# Design review: a minibinder against a bacterial toluene tolerance protein

The starting design was a 72-residue minibinder that laid two helices across a bacterial toluene tolerance protein.

Target sequence: MKIKKYLVTILFAVFALNAHAQSPTDLIEGAADTLAQRIDGRKDEFRQNRAALYQMIDDILLPRFDRDYAAQLVLGRTWRTASAAQRKRFVDAFYRALLHRYADGVLEFDQSKIEILPYRGGDDDKRTTVRTFVTLDDGTRVPVNYALVNRDGKWLMFDVTIEGISYVRNFRAEMNSEINEKGLEAVIERLEAEAAANDAS

Starting binder sequence: MSESFLFSRRFQRAVLRAFRRLYFSVEDAYEEAARRGASKELLRLLWRMRRAVFEGLNKFIALMARRGRRQQ

The predicted pose of the binder on its target:
Amino acid sequence: MKIKKYLVTILFAVFALNAHAQSPTDLIEGAADTLAQRIDGRKDEFRQNRAALYQMIDDILLPRFDRDYAAQLVLGRTWRTASAAQRKRFVDAFYRALLHRYADGVLEFDQSKIEILPYRGGDDDKRTTVRTFVTLDDGTRVPVNYALVNRDGKWLMFDVTIEGISYVRNFRAEMNSEINEKGLEAVIERLEAEAAANDAS
Amino acid sequence: MSESFLFSRRFQRAVLRAFRRLYFSVEDAYEEAARRGASKELLRLLWRMRRAVFEGLNKFIALMARRGRRQQ
Repeated sequence: MKIKKYLVTILFAVFALNAHAQSPTDLIEGAADTLAQRIDGRKDEFRQNRAALYQMIDDILLPRFDRDYAAQLVLGRTWRTASAAQRKRFVDAFYRALLHRYADGVLEFDQSKIEILPYRGGDDDKRTTVRTFVTLDDGTRVPVNYALVNRDGKWLMFDVTIEGISYVRNFRAEMNSEINEKGLEAVIERLEAEAAANDAS
Repeated sequence: MSESFLFSRRFQRAVLRAFRRLYFSVEDAYEEAARRGASKELLRLLWRMRRAVFEGLNKFIALMARRGRRQQ
């Protein structure tokens, strides 16, 4: 009796905290806080060990990033005609392409240079934007905005826009151009080969 | 190796504007060439340029963020 009563009490407390704490800005702040903690005093270690760097980024991004939704937006109409196997392969290869292209810049992260603007979206939104600025060493403020989607009460990131240029839009333009030239299967194979080569490095 | 005047507000803003202008100019050129039925070779050149410009913008921002972390 005592154990069952205690377990129910703990469950309700955890549920209440989750129902309160999950704002769009909390996702971005949580990612920033975790990244700052993971790289503190370890930048040179990560520079010398790329596998450790990729794993650290995976630990932060995989629970916070809707890879399937981002990949679907990147492929656009091609997503609908792709096989289930091609969709899965593309999602994985696309995510690893992003990781390998931009991971080095992650070690330059300075949380004190990021200003997260107040959230102004509604409680019932299914998609929203968290606006931020990154301050450069000369005081220039670079807008960096995060696009988020709500999945059953959990906010997940699916796009980043830097200086008005969306990562999803940029990758969609690249992927569609290359798919028009070579077909979807060839593009997936190229991305997979790049991922394998970068993992072996 | 890096000098403070090379990273002045006017310099960094000018570089950011140049990357953004070039990105959208190349995007516009690609879309127009595609509408006109340009060769696969020209279309490939244009989307490769667009990709390279965006990668350059990201690298520039990362470099400028590293400079901003220096302790005096």

The binder's Tyr23 and Phe24, in helix 1, and Phe54, in helix 2, gathered around target Ile165. To one side, binder Arg9, Gln12 and Met64 met the target's Leu136 to Asp138 segment. To the other, binder Arg44, Trp47, Arg50 and Arg51 faced a target helix carrying Glu174, Ser177 and Glu181. Every structure and binding outcome here was computed, with no affinity measurements behind them.

## Round 1: Arg69 to Ala

When Arg69 to Ala was introduced, the predicted complex was about as tight as before. This binder loop arginine had rested on target Asp110, close to the like charge of target Lys43, whereas alanine made no lasting contact. Losing a contact and relieving a repulsion may have cancelled out. The starting sequence remained the working design.

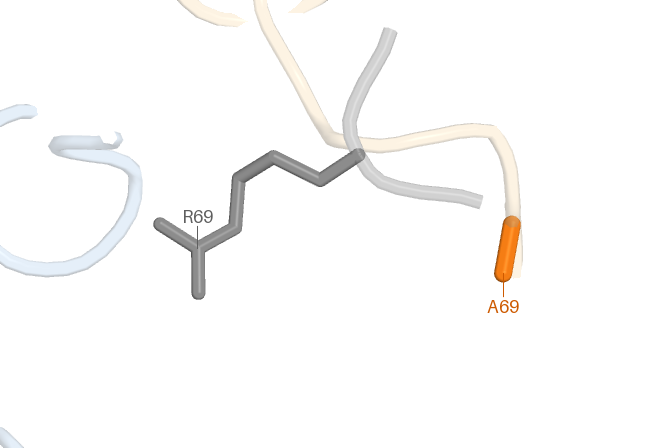
Arg69 to Ala, with the old binder overlaid on the new pose, the old side chain gray and the new orange; target residues, blue in close-ups, are too distant to appear. These views use one predicted model apiece and draw its polar contacts as dashes; the text follows the consensus of the predictions, so the two can differ.

## Round 2: Arg20 to Tyr and Glu55 to Ile

When Arg20 to Tyr and Glu55 to Ile were introduced into the working design, predicted binding was greatly weakened, and both were dropped. Binder Arg20, in helix 1, had grazed target Glu163, and binder Glu55, in helix 2, had grazed target Arg101 and Tyr102. The variant could not be placed reliably. Lost charge complementarity may have contributed, but such light contacts did not explain so large a loss.

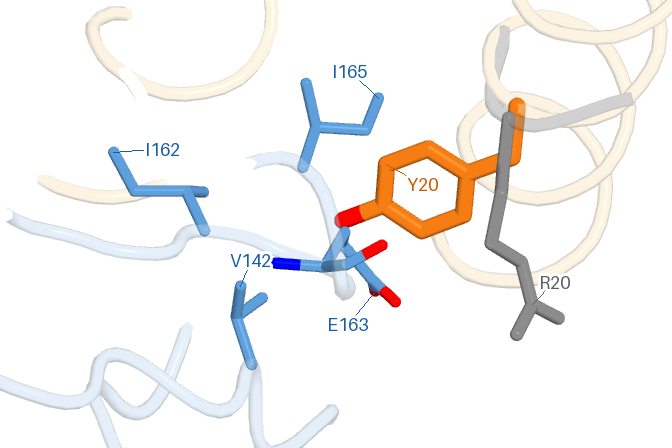
Arg20 to Tyr, overlaid on the earlier pose near target Val142, Ile162, Glu163 and Ile165.

## Round 3: Tyr23 to Lys and Arg44 to Glu

Adding Tyr23 to Lys and Arg44 to Glu was predicted to make binding much weaker, and neither was kept. Binder Tyr23 had packed against target Ile165 and hydrogen-bonded to Asn170, while binder Arg44 had formed a salt bridge with target Glu181. No dependable pose emerged. Either putting a charge on a hydrophobic patch or setting acid against acid could have been responsible.

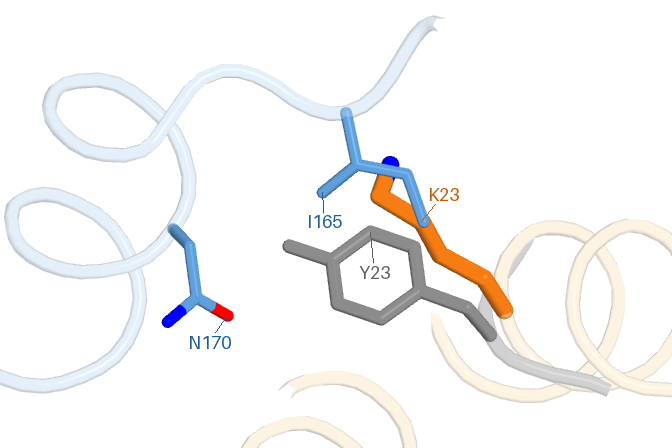
Tyr23 to Lys, overlaid on the earlier pose beside target Ile165 and Asn170.

## Round 4: Arg9 to Pro and Glu27 to Met

With Arg9 to Pro and Glu27 to Met, both in helix 1, the modelled complex was weaker, so the pair was set aside. Proline, which lacks a backbone NH, still touched target Asp138 but lost the hydrogen bonds to it. Methionine gave up the salt bridge with target Arg169. Either polar loss might have mattered.

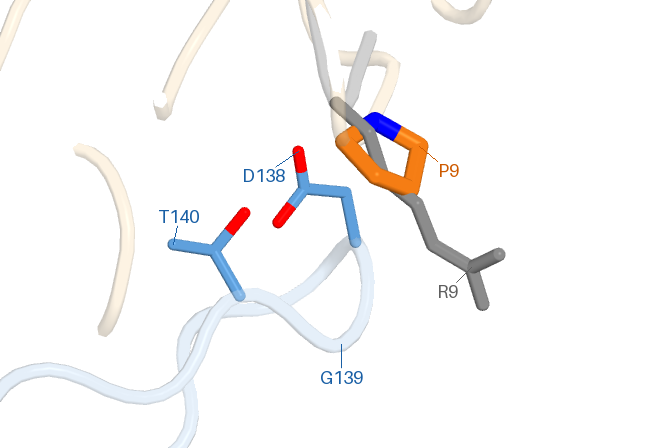
Arg9 to Pro beside target Asp138, Gly139 and Thr140.

## Round 5: Gln12 to Lys and Leu16 to Ala

When Gln12 to Lys and Leu16 to Ala were tried in helix 1, computed binding was weakened, and the working design stood. Lysine replaced a hydrogen bond to target Asp137 with a salt bridge. Leucine had brushed target Leu136, Thr140, Val142 and Glu163, of which alanine reached only Glu163. The new charge pair may not have repaid the lost hydrophobic cover.

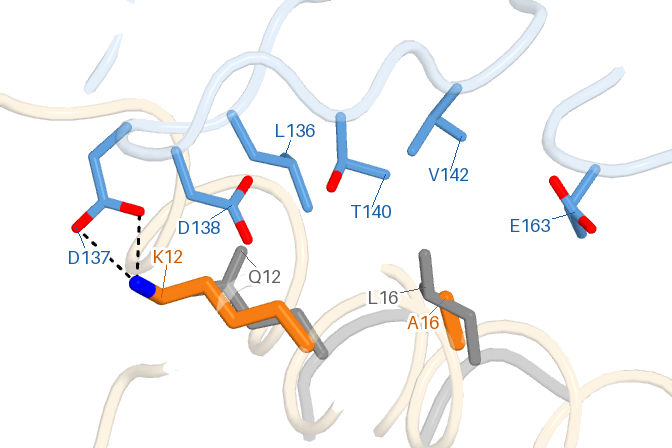
Gln12 to Lys and Leu16 to Ala near target Leu136, Asp137, Asp138, Thr140, Val142 and Glu163.

## Round 6: Trp47 to Asp

Adding Trp47 to Asp made predicted binding tighter, and the change entered the working design. The helix 2 tryptophan had lain against target Glu174, Ser177 and Glu178, while aspartate touched only Ser177. Binder Arg50 gained a hydrogen bond to target Asn170, and the backbone of binder Ala65 bonded to target Lys113. Charge matching with this acidic target helix could not explain the gain; removing the bulky ring perhaps let the binder settle better.

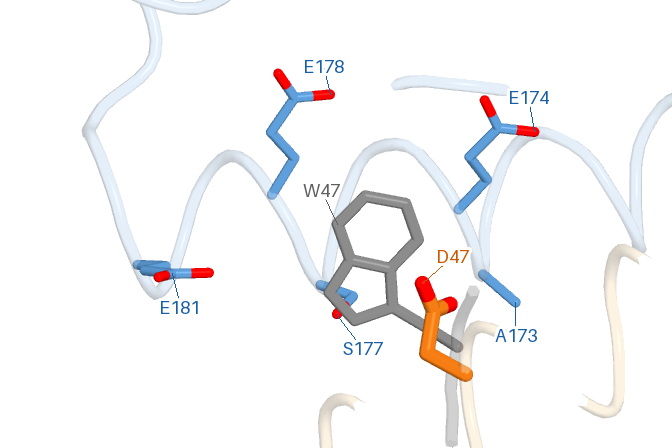
Trp47 to Asp facing target Ala173, Glu174, Ser177, Glu178 and Glu181.

## Round 7: Arg13 to Lys and Tyr23 to Val

When Arg13 to Lys and Tyr23 to Val were introduced, the predicted complex was far weaker, and both were discarded. In helix 1, lysine skimmed target Thr140 just as arginine had. Valine kept contact with target Ile165 but lost the packing and hydrogen bond at Asn170. That made the shorter side chain at binder position 23 the likelier cause, though it was not tested alone.

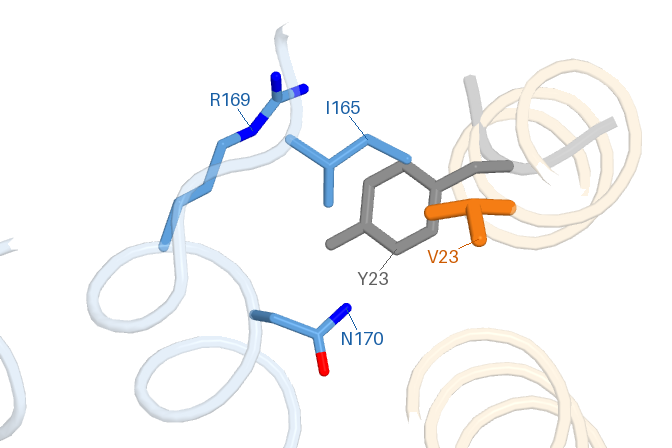
Tyr23 to Val beside target Ile165, Arg169 and Asn170.

## Round 8: Leu16 to Lys and Glu55 to Ile

Introducing Leu16 to Lys and Glu55 to Ile sharply weakened predicted binding, and neither went forward. In the working design, Leu16 lay against target Val142 and Glu55 hydrogen-bonded to target Tyr102. The variant had no trustworthy pose. Lysine would bring charge to a nonpolar contact, and isoleucine's side chain cannot hydrogen-bond. Its presence in round 2 as well cast suspicion on Glu55 to Ile without isolating it.

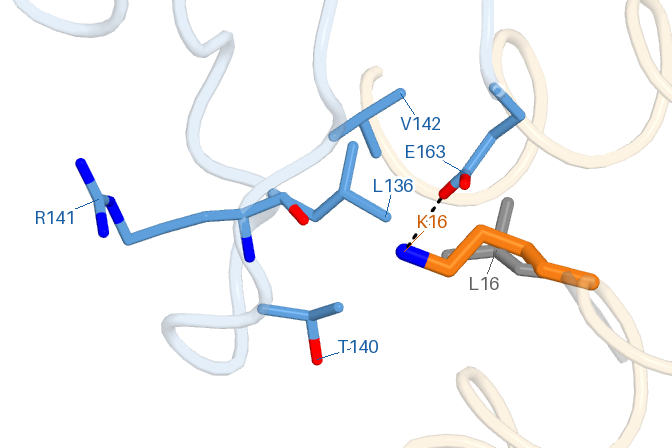
Leu16 to Lys near target Leu136, Thr140, Arg141, Val142 and Glu163.

## Round 9: Phe24 to Trp and Tyr30 to Phe

Adding Phe24 to Trp and Tyr30 to Phe to helix 1 was predicted to make binding much weaker, so both were dropped. Binder Phe24 had sat against target Ile165, while binder Tyr30 had only just reached target Ser177. With no reliable placement for the variant, the cause stayed uncertain: the larger indole may have crowded its site, or the tyrosine hydroxyl may have been missed.

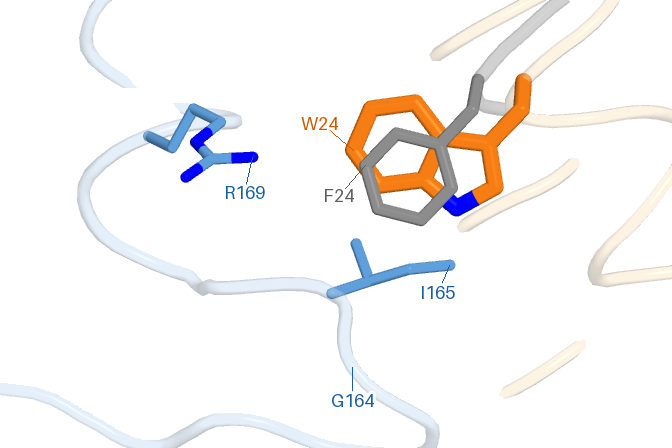
Phe24 to Trp beside target Gly164, Ile165 and Arg169.

## Round 10: Arg9 to Glu

When Arg9 to Glu was introduced, the modelled complex was essentially no different in strength, and arginine stayed. Glutamate rested on target Thr140 in place of the earlier packing and backbone hydrogen bond at target Asp138. Tolerance of this reversal suggested that charge mattered little at binder position 9.

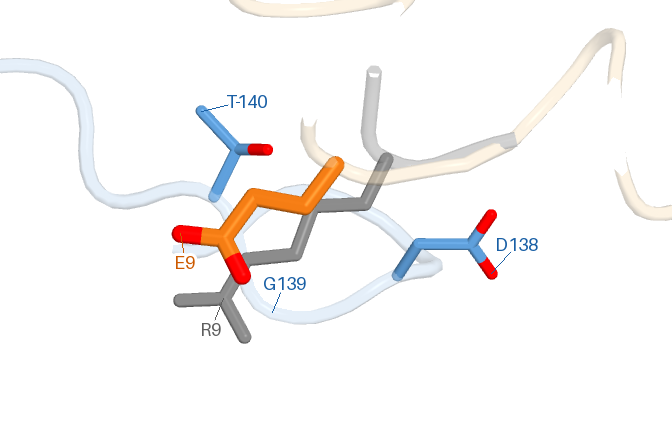
Arg9 to Glu beside target Asp138, Gly139 and Thr140.

## Round 11: Tyr23 to Phe

When Tyr23 to Phe was introduced into the working design, predicted binding was weakened, and tyrosine was retained. The ring still packed against target Ile165 and Asn170, but the hydrogen bond to Asn170 was gone. Binder Arg9 also lost its packing on target Asp138. Since only a hydroxyl had been removed, its hydrogen bond probably contributed to binding.

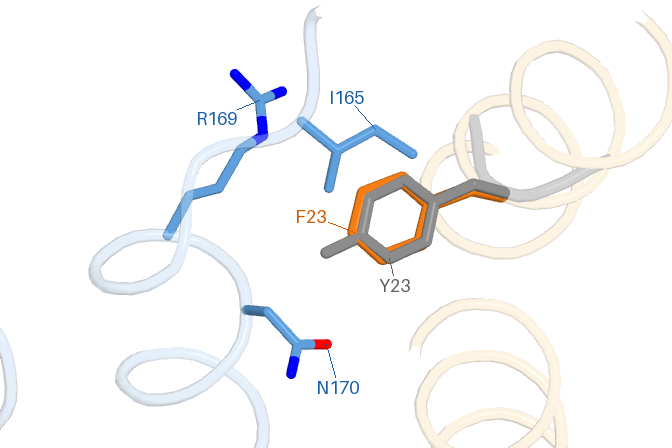
Tyr23 to Phe beside target Ile165, Arg169 and Asn170.

## Round 12: Phe5 to Tyr and Asn58 to Asp

Adding Phe5 to Tyr and Asn58 to Asp made computed binding far weaker, and the pair was rejected. Binder position 5, in a loop, had no stable target contact in either form. In helix 2, aspartate kept asparagine's hydrogen bond to target Tyr167. The contacts did not explain the loss, although partly burying a charge there could have been costly.

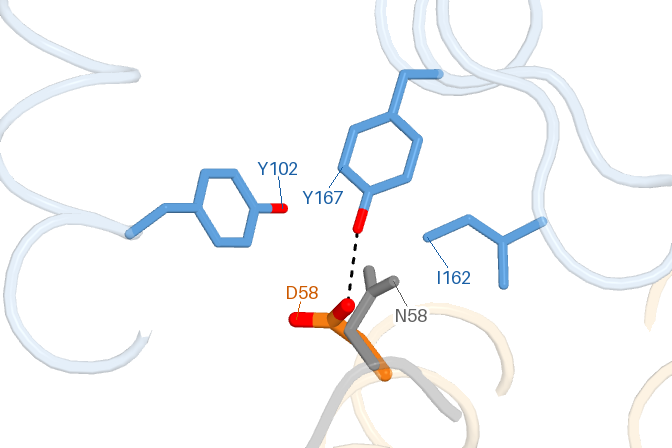
Asn58 to Asp among target Tyr102, Ile162 and Tyr167.

## Round 13: Phe54 to His and Glu55 to His

With Phe54 to His and Glu55 to His, the predicted complex was much weaker, and neither was kept. Binder Phe54 had nestled among target Ile165, Tyr167, Asn170 and Phe171, while binder Glu55 had bonded to target Tyr102. No convincing pose was found. A smaller, polar ring probably suited that largely hydrophobic site poorly, but the glutamate's loss could also have contributed.

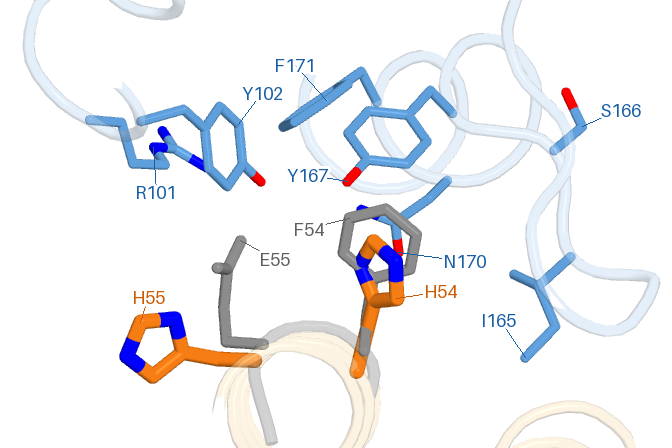
Phe54 to His and Glu55 to His, overlaid on the earlier pose near target Arg101, Tyr102, Ile165, Tyr167, Asn170 and Phe171.

## Round 14: Leu16 to Phe

When Leu16 to Phe was introduced, modelled binding was weakened, and leucine stayed. The ring extended the contact from target Val142 to Leu136, Thr140 and Glu163. However, backbone hydrogen bonds from binder Met64 to target Asp137 and from binder Ala65 to target Lys113 disappeared. The extra bulk may have displaced the end of helix 2.

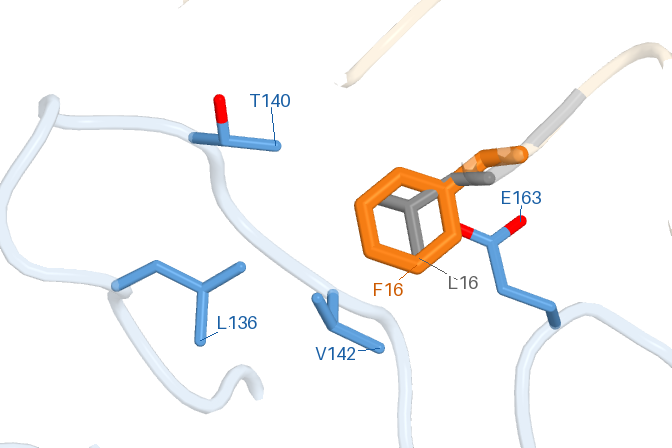
Leu16 to Phe among target Leu136, Thr140, Val142 and Glu163.

## Round 15: Leu57 to Val

Adding Leu57 to Val made no clear difference to predicted binding, and it was not adopted. This helix 2 leucine had lightly touched target Ile162, Glu163 and Ile165, whereas valine grazed only Ile165. Binder Arg13 gained bonds to target Arg141 and Glu163, while binder Ala65 lost its bond to target Lys113. These shifts may have balanced.

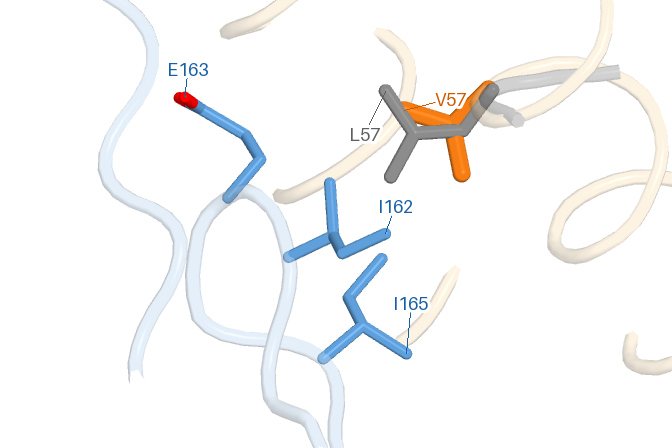
Leu57 to Val near target Ile162, Glu163 and Ile165.

## Round 16: Gln12 to Ser and Gln71 to Arg

When Gln12 to Ser and Gln71 to Arg were introduced, the predicted complex was tighter, and both joined the working design. Binder Gln12 had touched target Leu136 and Asp138 and hydrogen-bonded to Asp137; serine instead bonded to Asp138 and rested on Thr140. Binder Leu57 and Met64 gained packing on target Glu163 and Asp138, respectively, though binder Arg9 and Ala65 gave up contacts. Binder loop position 71 had no lasting contact before or after. The contacts suggested a closer fit around serine, but neither change could be credited alone.

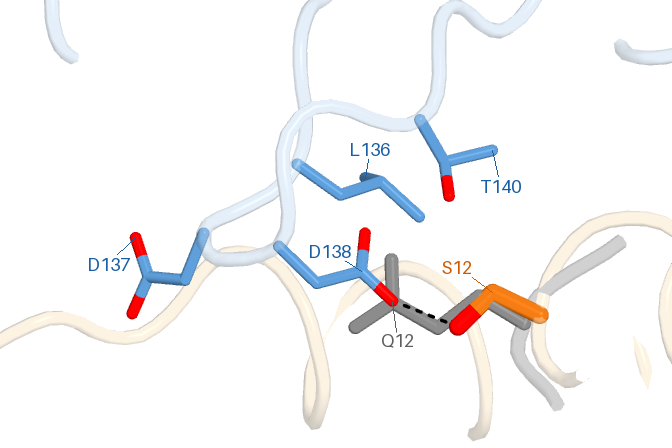
Gln12 to Ser beside target Leu136, Asp137, Asp138 and Thr140.

## Round 17: Met64 to Arg

When Met64 to Arg was introduced into the working design, predicted binding was left essentially unchanged, so methionine remained. At the end of helix 2, arginine preserved the packing on target Leu136 and the backbone bond with Asp137, and added salt bridges to Asp137 and Asp138. The cost of shedding water, or the reduced packing at binder Phe24 and Phe54, may have offset those gains.

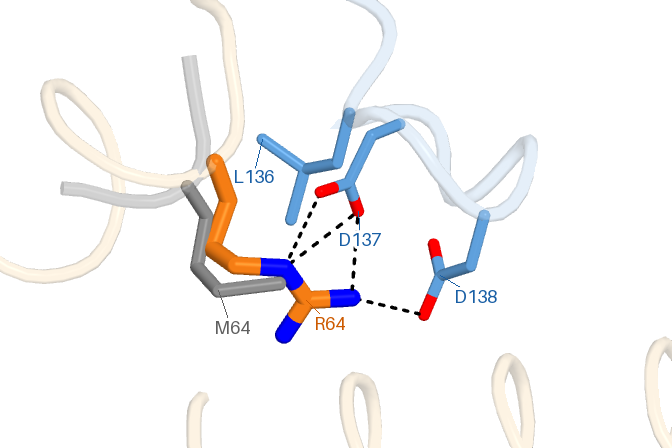
Met64 to Arg beside target Leu136, Asp137 and Asp138.

## Round 18: Phe54 to Tyr

Adding Phe54 to Tyr was predicted to make binding weaker, and it was dropped. Tyrosine still met target Ile165, Tyr167 and Asn170 but no longer Phe171, and binder Asn58 lost its hydrogen bond to target Tyr167. The site seemed to accommodate a hydroxyl poorly, consistent with the loss when histidine was present in round 13.

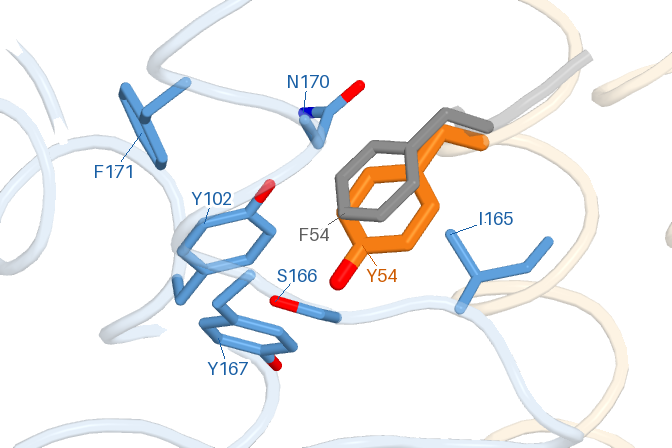
Phe54 to Tyr among target Tyr102, Ile165, Tyr167, Asn170 and Phe171.

## The final design

The best design came from round 16. It carried Gln12 to Ser, Trp47 to Asp and Gln71 to Arg, had a confidently modelled interface, and was predicted to bind far better than the start.

Final binder sequence: MSESFLFSRRFSRAVLRAFRRLYFSVEDAYEEAARRGASKELLRLLDRMRRAVFEGLNKFIALMARRGRRRQ

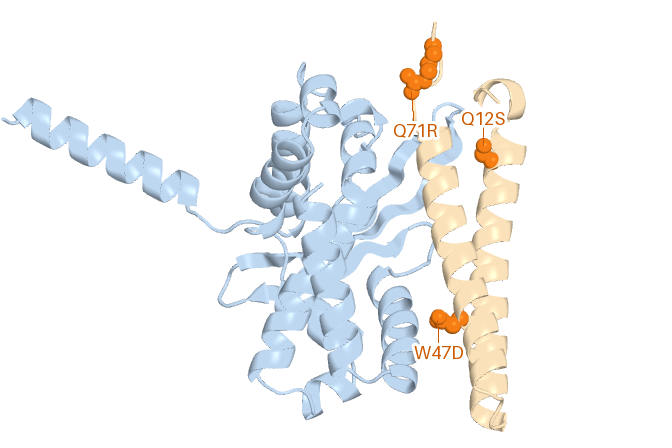
The whole final complex, with the target pale blue, the binder pale orange and side chains that differ from the start as orange spheres.

## What this target wants from a binder

The predictions favored an aromatic core around target Ile165 and Asn170. The clearest evidence was for tyrosine at binder position 23, supplying both ring and hydroxyl, and nonpolar phenylalanine at 54. Binder Phe24, Glu55 and a neutral Asn58 also looked worth preserving, although they were only changed in pairs. Around that core, the final model held salt bridges from binder Arg13 and Arg20 to target Glu163, and from binder Glu27, Arg44 and Arg51 to target Arg169, Glu181 and Glu174, respectively.

On the binder's flanks, the predictions favored a medium-sized leucine at 16, aspartate over tryptophan at 47, and a small, hydrogen-bonding serine at 12 together with arginine at 71. Positions 9, 57, 64 and 69 each tolerated a substitution without benefit. The predictions argued against adding charge or bulk to the core or to position 16, and against assuming that extra packing or salt bridges would tighten binding.